The target was PhaE, a subunit of a bacterial poly(3-hydroxyalkanoate) polymerase. The binder, a nanobody, was modelled against a site made of two helical stretches and the loop between them. All structures and binding effects here were predictions from computer models, not measurements.

Target sequence: MGFWDNVNDELKKAVEEGWSAVKENAKIGKLRLRTHTLHKKAEKHFAEIGGIVYESSRVPWENPLSRTEVQKLIEEIRKIEAETDALEKEIAALKQKEKPGTGK

Starting nanobody: QVQLVESGGGLVQAGGSLRLSCAASGRTSGIVAYAWFRQAPGKEREFVAAVYENGITDYADSVKGRFTISRDNAKNTVFLQMNSLKPEDTAVYYCAAREVYYRGYYYSGKEYWGQGTQVTVSS

In silico complex, binder last:
């Protein structure tokens, strides 16, 4: 009676922990996919800045940092950096929750 | 396809002020920057000031604090306010504009120049 009741309780805990681990891993995977998408978007913006700067280099008096299009691209990249930083913090927080209760 | 016409030059005593205007006409939608240049007799044309479509400005060191470039987007006009004029500022002043367009892989640009306006600063 007591032995089989304890085995059943351990099986219930294992099933619940398994479902929780699956859900946390799936959430981390989704966040990492979003981070990857944002990195690809940033790469495209950096390449566009490079194209603008390359053409601007023909004109000695022009400062490409003063061009409106470059300012817009830099601002978009700053937004991406902020979002990816937040995503990395969220991933780190979820990984902390996967470590049960030891301070060692 | 862009025409630039300067005006407002003239003779002024040292310490005085002048305001130059540059009226742009034609297809101005691709213009990303306007600039002023000047050329004194026997010297190379030199950069004076630039204004970008977002309002950012840049100045040659020799004119900082004395000259102000600005633009009126509604009228496609660029101004150069010149204060505390010195005899060294005597030159023909040219307005310039830079057009940029995207060709699908890279950017291409073209520069337009006005005919110039004479500024003479007497000592």
């Amino acid at each position: 009676m007591g032995f089989w009741d304890n085995v059943n309780d351990e099986l219930k805990k294992a099933v619940e922990e398994g479902w929780s681990a699956v859900k946390e891993n799936a959430k981390i995977g989704k966040l990492r996919l979003r981070t990857h998408t944002l990195h690809k978007k940033a790469e495209k913006h950096f390449a566009e800045i490079g194209g603008i700067v390359y053409e601007s280099s023909r004109v000695p008096w022009e400062n490409p940092l003063s061009r409106t299009e470059v300012q817009k691209l830099i601002e978009e990249i700053r937004k991406i950096e902020a979002e990816t930083d937040a995503l990395e913090k969220e991933i780190a927080a979820l990984k902390q929750k996967e470590k049960p209760g030891t301070g060692k | 396809q862009v025409q630039l016409v300067e005006s407002g030059g003239g003779l002024v005593q040292a310490g005085g002020s002048l305001r130059l205007s540059c009226a742009a006409s034609g297809r101005t939608s691709g213009i990303v920057a306007y600039a002023w240049f000047r050329q004194a007799p026997g010297k190379e044309r030199e950069f004076v000031a630039a204004v970008y479509e977002n309002g950012i400005t840049d100045y040659a060191d020799s004119v900082k604090g004395r000259f102000t470039i600005s633009r009126d987007n509604a009228k496609n006009t660029v101004f150069l306010q010149m204060n505390s004029l010195k005899p060294e500022d005597t030159a023909v002043y040219y307005c310039a504009a830079r057009e940029v367009y995207y060709r699908g892989y890279y950017y291409s640009g073209k520069e337009y120049w006005g005919q110039g306006t004479q500024v003479t600063v007497s000592s």

The site ran from target E48 to Q71, with W61 in the loop and several glutamates and arginines around it. Numbering is sequential along each chain, not an antibody scheme. Every mutation was in the nanobody, and "the parent" means the best design up to that point.

## Variant 1: A33I, E53D, Y107R

In the starting design, A33 (CDR1) rested on target W61 and E53 (CDR2) on T68. Y107 (CDR3) hydrogen-bonded to E48 and lay against G51, I52 and E55. The combination was predicted to be beneficial and became the parent.

I33 reached target E62 as well as W61, D53 hydrogen-bonded to T68, and R107 kept I52 while forming a salt bridge with E69. Any of these could have helped, and this variant could not separate them.

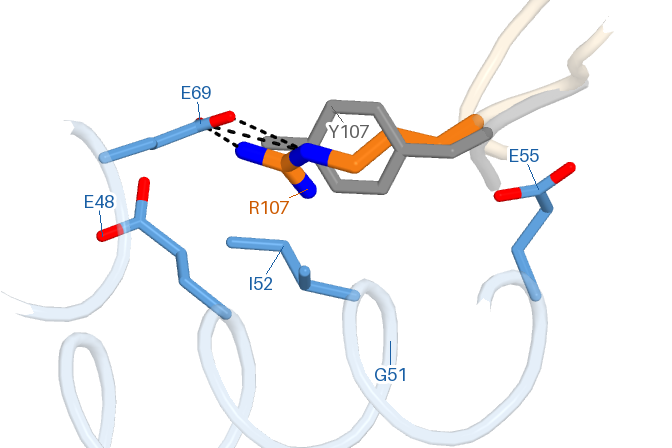
Y107R near target E48, G51, I52, E55 and E69, with the old side chain gray, the new one orange and target residues blue. In every panel, a dashed line is a polar contact in that particular model; the discussion ignores those that don't recur across predictions.

## Variant 2: I33V

I33 sat against target W61 and E62. On this prediction, valine would make binding weaker, so isoleucine stayed. V33 kept W61 but lost E62, and the nanobody's G109 lost its backbone hydrogen bonds. The extra carbon of isoleucine probably filled useful space.

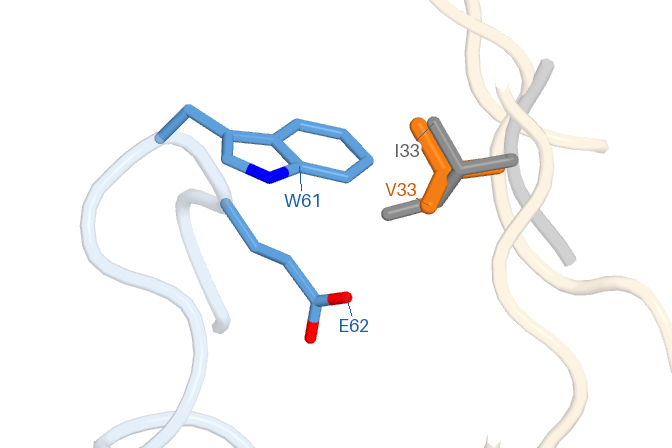
I33V beside target W61 and E62.

## Variant 3: G109R

G109, in CDR3, hydrogen-bonded through its backbone to target E55 and R58. Built from the parent, the arginine variant was predicted to be a far weaker binder and was dropped. It had no reliable pose to inspect, but a backbone this close to the target may have left little room for a side chain.

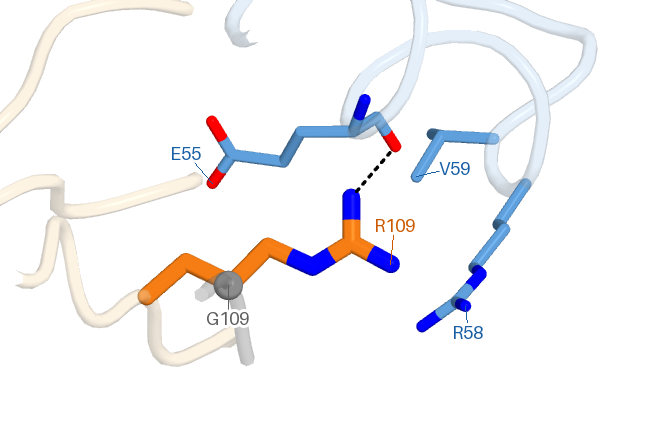
G109R with target E55, R58 and V59.

## Variant 4: N54S

N54, in CDR2, hydrogen-bonded to target Q71 and the backbone of S66. Serine was predicted to be beneficial and was carried forward. It kept the S66 bond and, in place of Q71, bonded to T68 through its own backbone. Neighboring D53 also engaged T68 more fully, suggesting that the smaller residue let CDR2 settle closer.

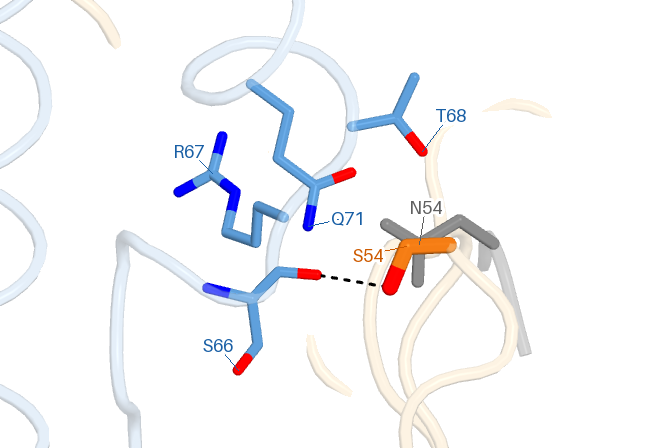
N54S near target S66, R67, T68 and Q71.

## Variant 5: E111V

E111, in CDR3, only grazed target V59 and W61. By the prediction, valine would leave binding about the same, and it was not kept. V111 packed against both, but the nanobody's R98 lost its packing on E62, perhaps offsetting the gain.

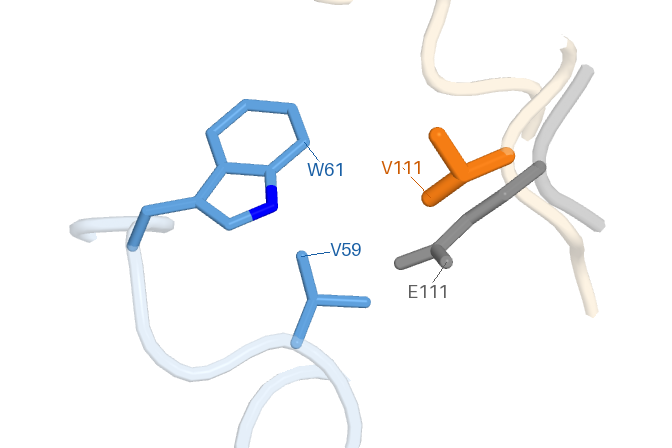
E111V next to target V59 and W61.

## Variant 6: D53Y

D53 nestled against target T68, hydrogen-bonding to both its side chain and backbone. The tyrosine variant came out as a much weaker predicted binder, so aspartate stayed. No convincing complex emerged. A bulky ring presumably could not reproduce the short carboxylate's close polar fit.

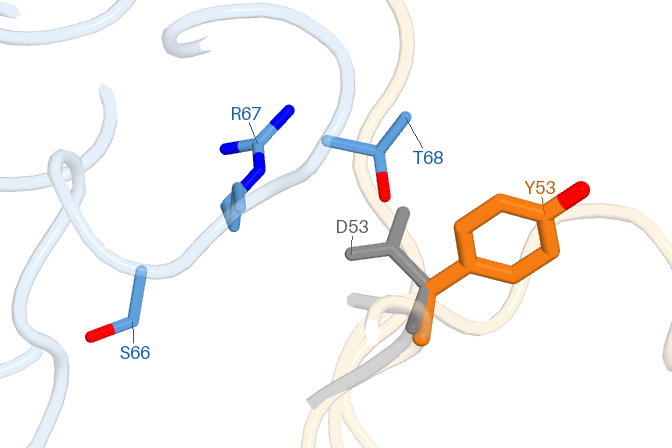
D53Y laid onto the parent's pose, with target S66, R67 and T68.

## Variant 7: G109A

In the current parent, the backbone of G109 bonded to target E55. Alanine was predicted to be detrimental and was discarded. A109 lost that bond and hardly reached E55. Even a methyl group seemed too much, whether through crowding or because the loop needed glycine's backbone freedom.

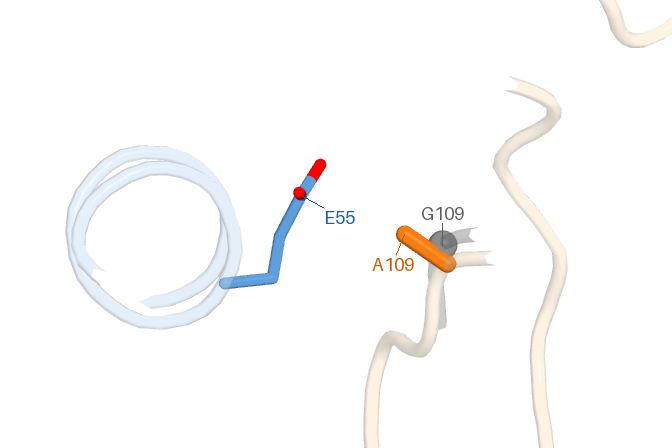
G109A beside target E55.

## Variant 8: I56D

I56, in CDR2, leaned on target S66. Aspartate was predicted to make no real difference to binding, and the parent stood. D56 kept the packing and added hydrogen bonds to S66 and Q71. These may have merely repaid the cost of taking a charged group away from water.

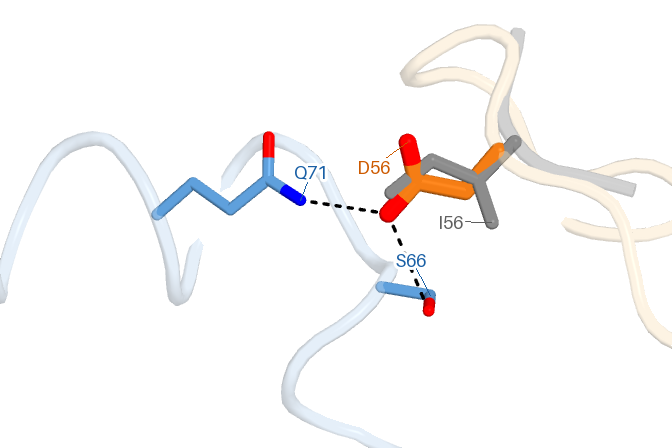
I56D with target S66 and Q71.

## Variant 9: R107G

R107 packed against target I52 and E69 and formed a salt bridge with the latter. The glycine variant was the weaker binder in the prediction, so arginine stayed. G107 only brushed G51 and E55. Arginine probably contributed through both its charge and its long aliphatic stem.

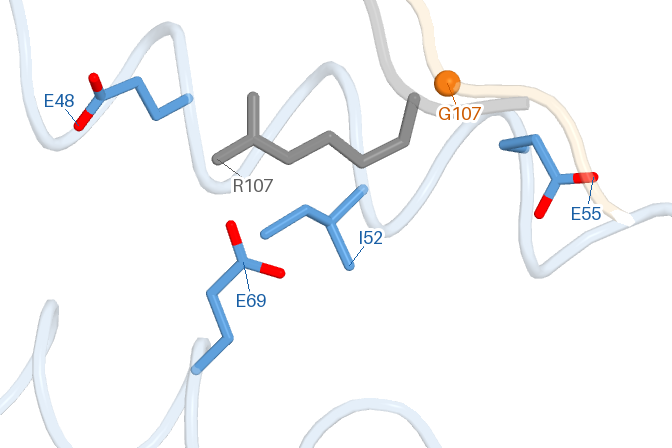
R107G near target E48, I52, E55 and E69.

## Variant 10: I33L, S54V, G109S

I33 touched target W61 and E62, S54 bonded to S66 and T68, and G109 bonded to E55. The predicted verdict on the trio was strongly detrimental, and none was kept. The model could not place the nanobody reliably. G109S was a suspect, given the other substitutions there, but the altered branching at 33 or the missing hydroxyl at 54 could also have mattered.

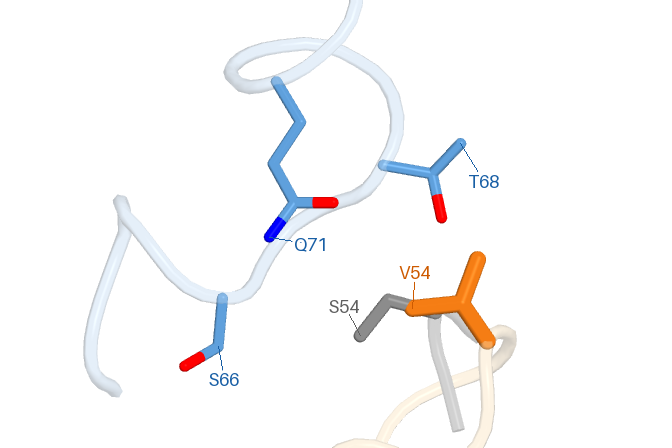
S54V with target S66, T68 and Q71.

## Variant 11: R98N

R98, in CDR3, formed salt bridges with target E55 and E62 and lay against V59, W61 and E62, though close to the like-charged R67. On this prediction, asparagine would make binding far weaker, and it was dropped. No dependable pose resulted, probably because a short, neutral side chain could not span the two glutamates.

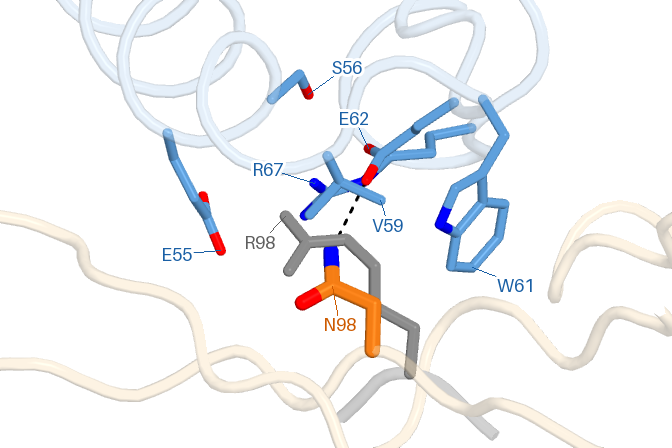
R98N among target E55, S56, V59, W61, E62 and R67.

## Variant 12: Y102R

Y102, in CDR3, hydrogen-bonded to target E69. The arginine variant was the stronger predicted binder and became the parent. R102 formed a salt bridge with E48 instead, and R107 gained packing on E55. Another positive charge appeared to suit this acidic face.

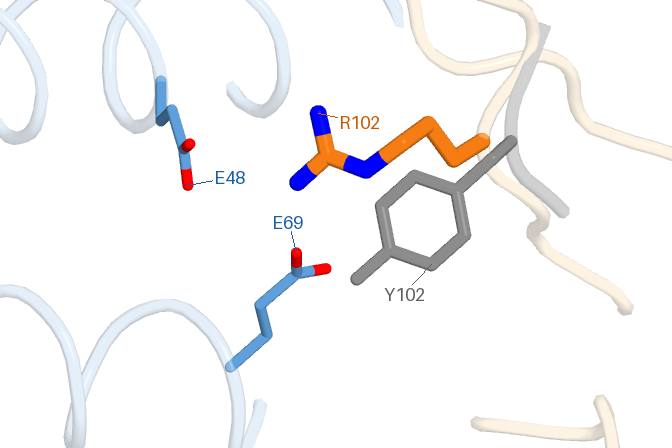
Y102R with target E48 and E69.

## Variant 13: R98L

R98 still bridged target E55 and E62 while covering V59 and W61. Leucine was predicted to be severely detrimental, so arginine stayed. Again there was no trustworthy pose. With polar and hydrophobic replacements both faring badly, the position seemed to need arginine's charge, its reach, or both.

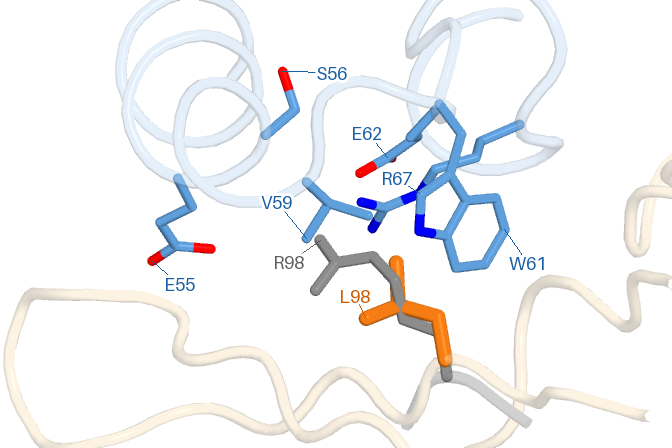
R98L among target E55, S56, V59, W61, E62 and R67.

## Variant 14: D53E, I56N, E111G

D53 bonded to target T68, I56 rested on S66, and E111 skimmed V59. Together, the mutations were predicted to weaken binding greatly, and none was retained.

E53 gained a salt bridge with target R67 but lost the hydrogen bonds to T68. N56 bonded to S66, and G111 made no lasting contact. Earlier changes at 56 and 111 had been neutral, which pointed toward D53E without isolating it.

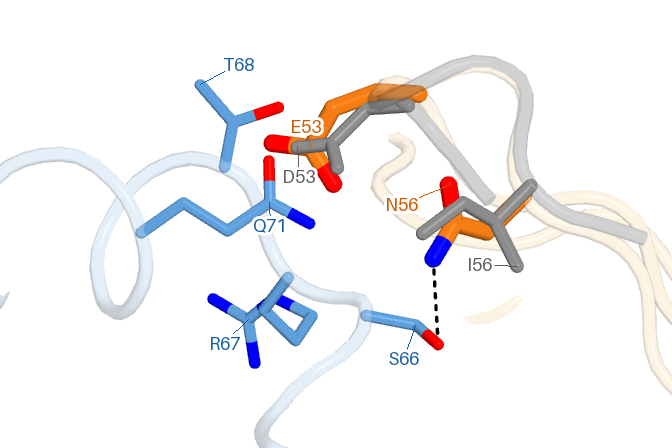
D53E and I56N near target S66, R67, T68 and Q71.

## Variant 15: S108N

S108, in CDR3, made only glancing contact with target E55. The asparagine variant was predicted to bind about as well as the parent and was set aside. N108 was just as peripheral. Elsewhere, nanobody Y105 gained packing on A47 and E48 while R107 lost a salt bridge with E48, possibly an even trade.

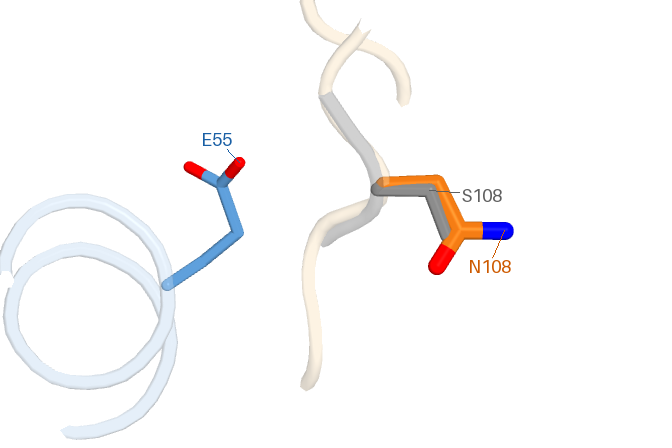
S108N beside target E55.

## Variant 16: V100Q

V100, in CDR3, sat against target R67. The predicted effect of glutamine was inconsequential, so valine stayed. Q100 hydrogen-bonded to E55, S56, R67 and the backbone of I52, and packed on I52 and E55. The contacts did not explain why so much brought no gain.

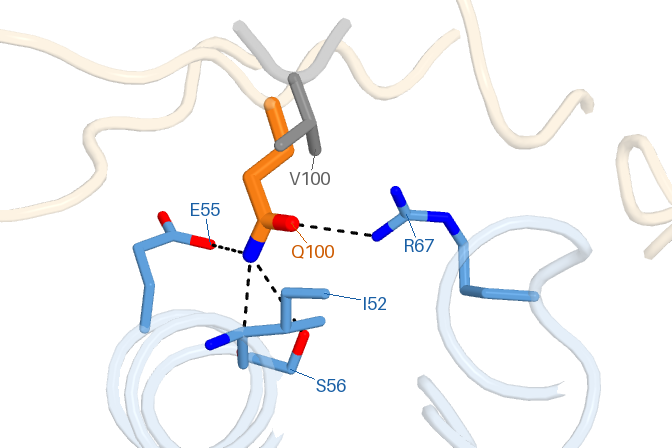
V100Q among target I52, E55, S56 and R67.

## Variant 17: S54E

S54 hydrogen-bonded to the backbone of target S66 and, through its own backbone, to T68. On this prediction, glutamate would make binding far weaker, and it was not adopted. E54 lost both bonds and merely rested on T68, while D53 lost its packing there. The long, charged side chain probably disturbed the close fit of CDR2.

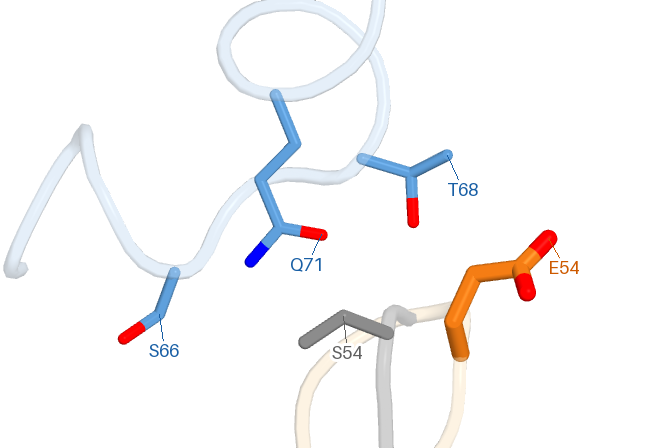
S54E near target S66, T68 and Q71.

## What the predictions favored

The best design was variant 12, carrying A33I, E53D, N54S, Y102R and Y107R. Its interface was modelled with confidence, and it was predicted to bind far better than the start.

Final nanobody: QVQLVESGGGLVQAGGSLRLSCAASGRTSGIVIYAWFRQAPGKEREFVAAVYDSGITDYADSVKGRFTISRDNAKNTVFLQMNSLKPEDTAVYYCAAREVYRRGYYRSGKEYWGQGTQVTVSS

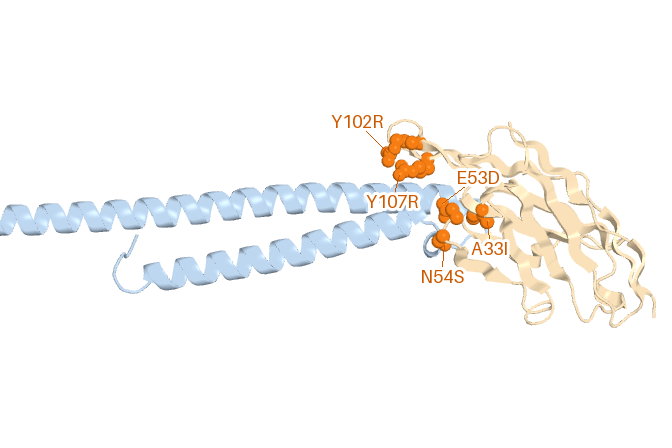
The final complex, with the target pale blue, the nanobody pale orange and side chains that differ from the start as orange spheres.

The predictions favored a nonpolar surface around target W61, supplied by nanobody I33, A35, F37 and F47, with isoleucine preferred to valine at 33. Against the target's glutamates they favored arginines: R98 for E55 and E62, R102 for E48, and R107 for E48 and E69. Along target S66 to T68, beside the nanobody's Y52, they favored the short hydrogen-bonding residues D53 and S54. Position 109 did best as glycine, with its backbone against E55.

The changes to avoid, on these predictions, were replacing R98, stripping the side chain from 107, adding one at 109, and putting large residues at 53 or 54. Positions 56, 100, 108 and 111 tolerated the single mutations tried, but extra contacts there did not improve predicted binding.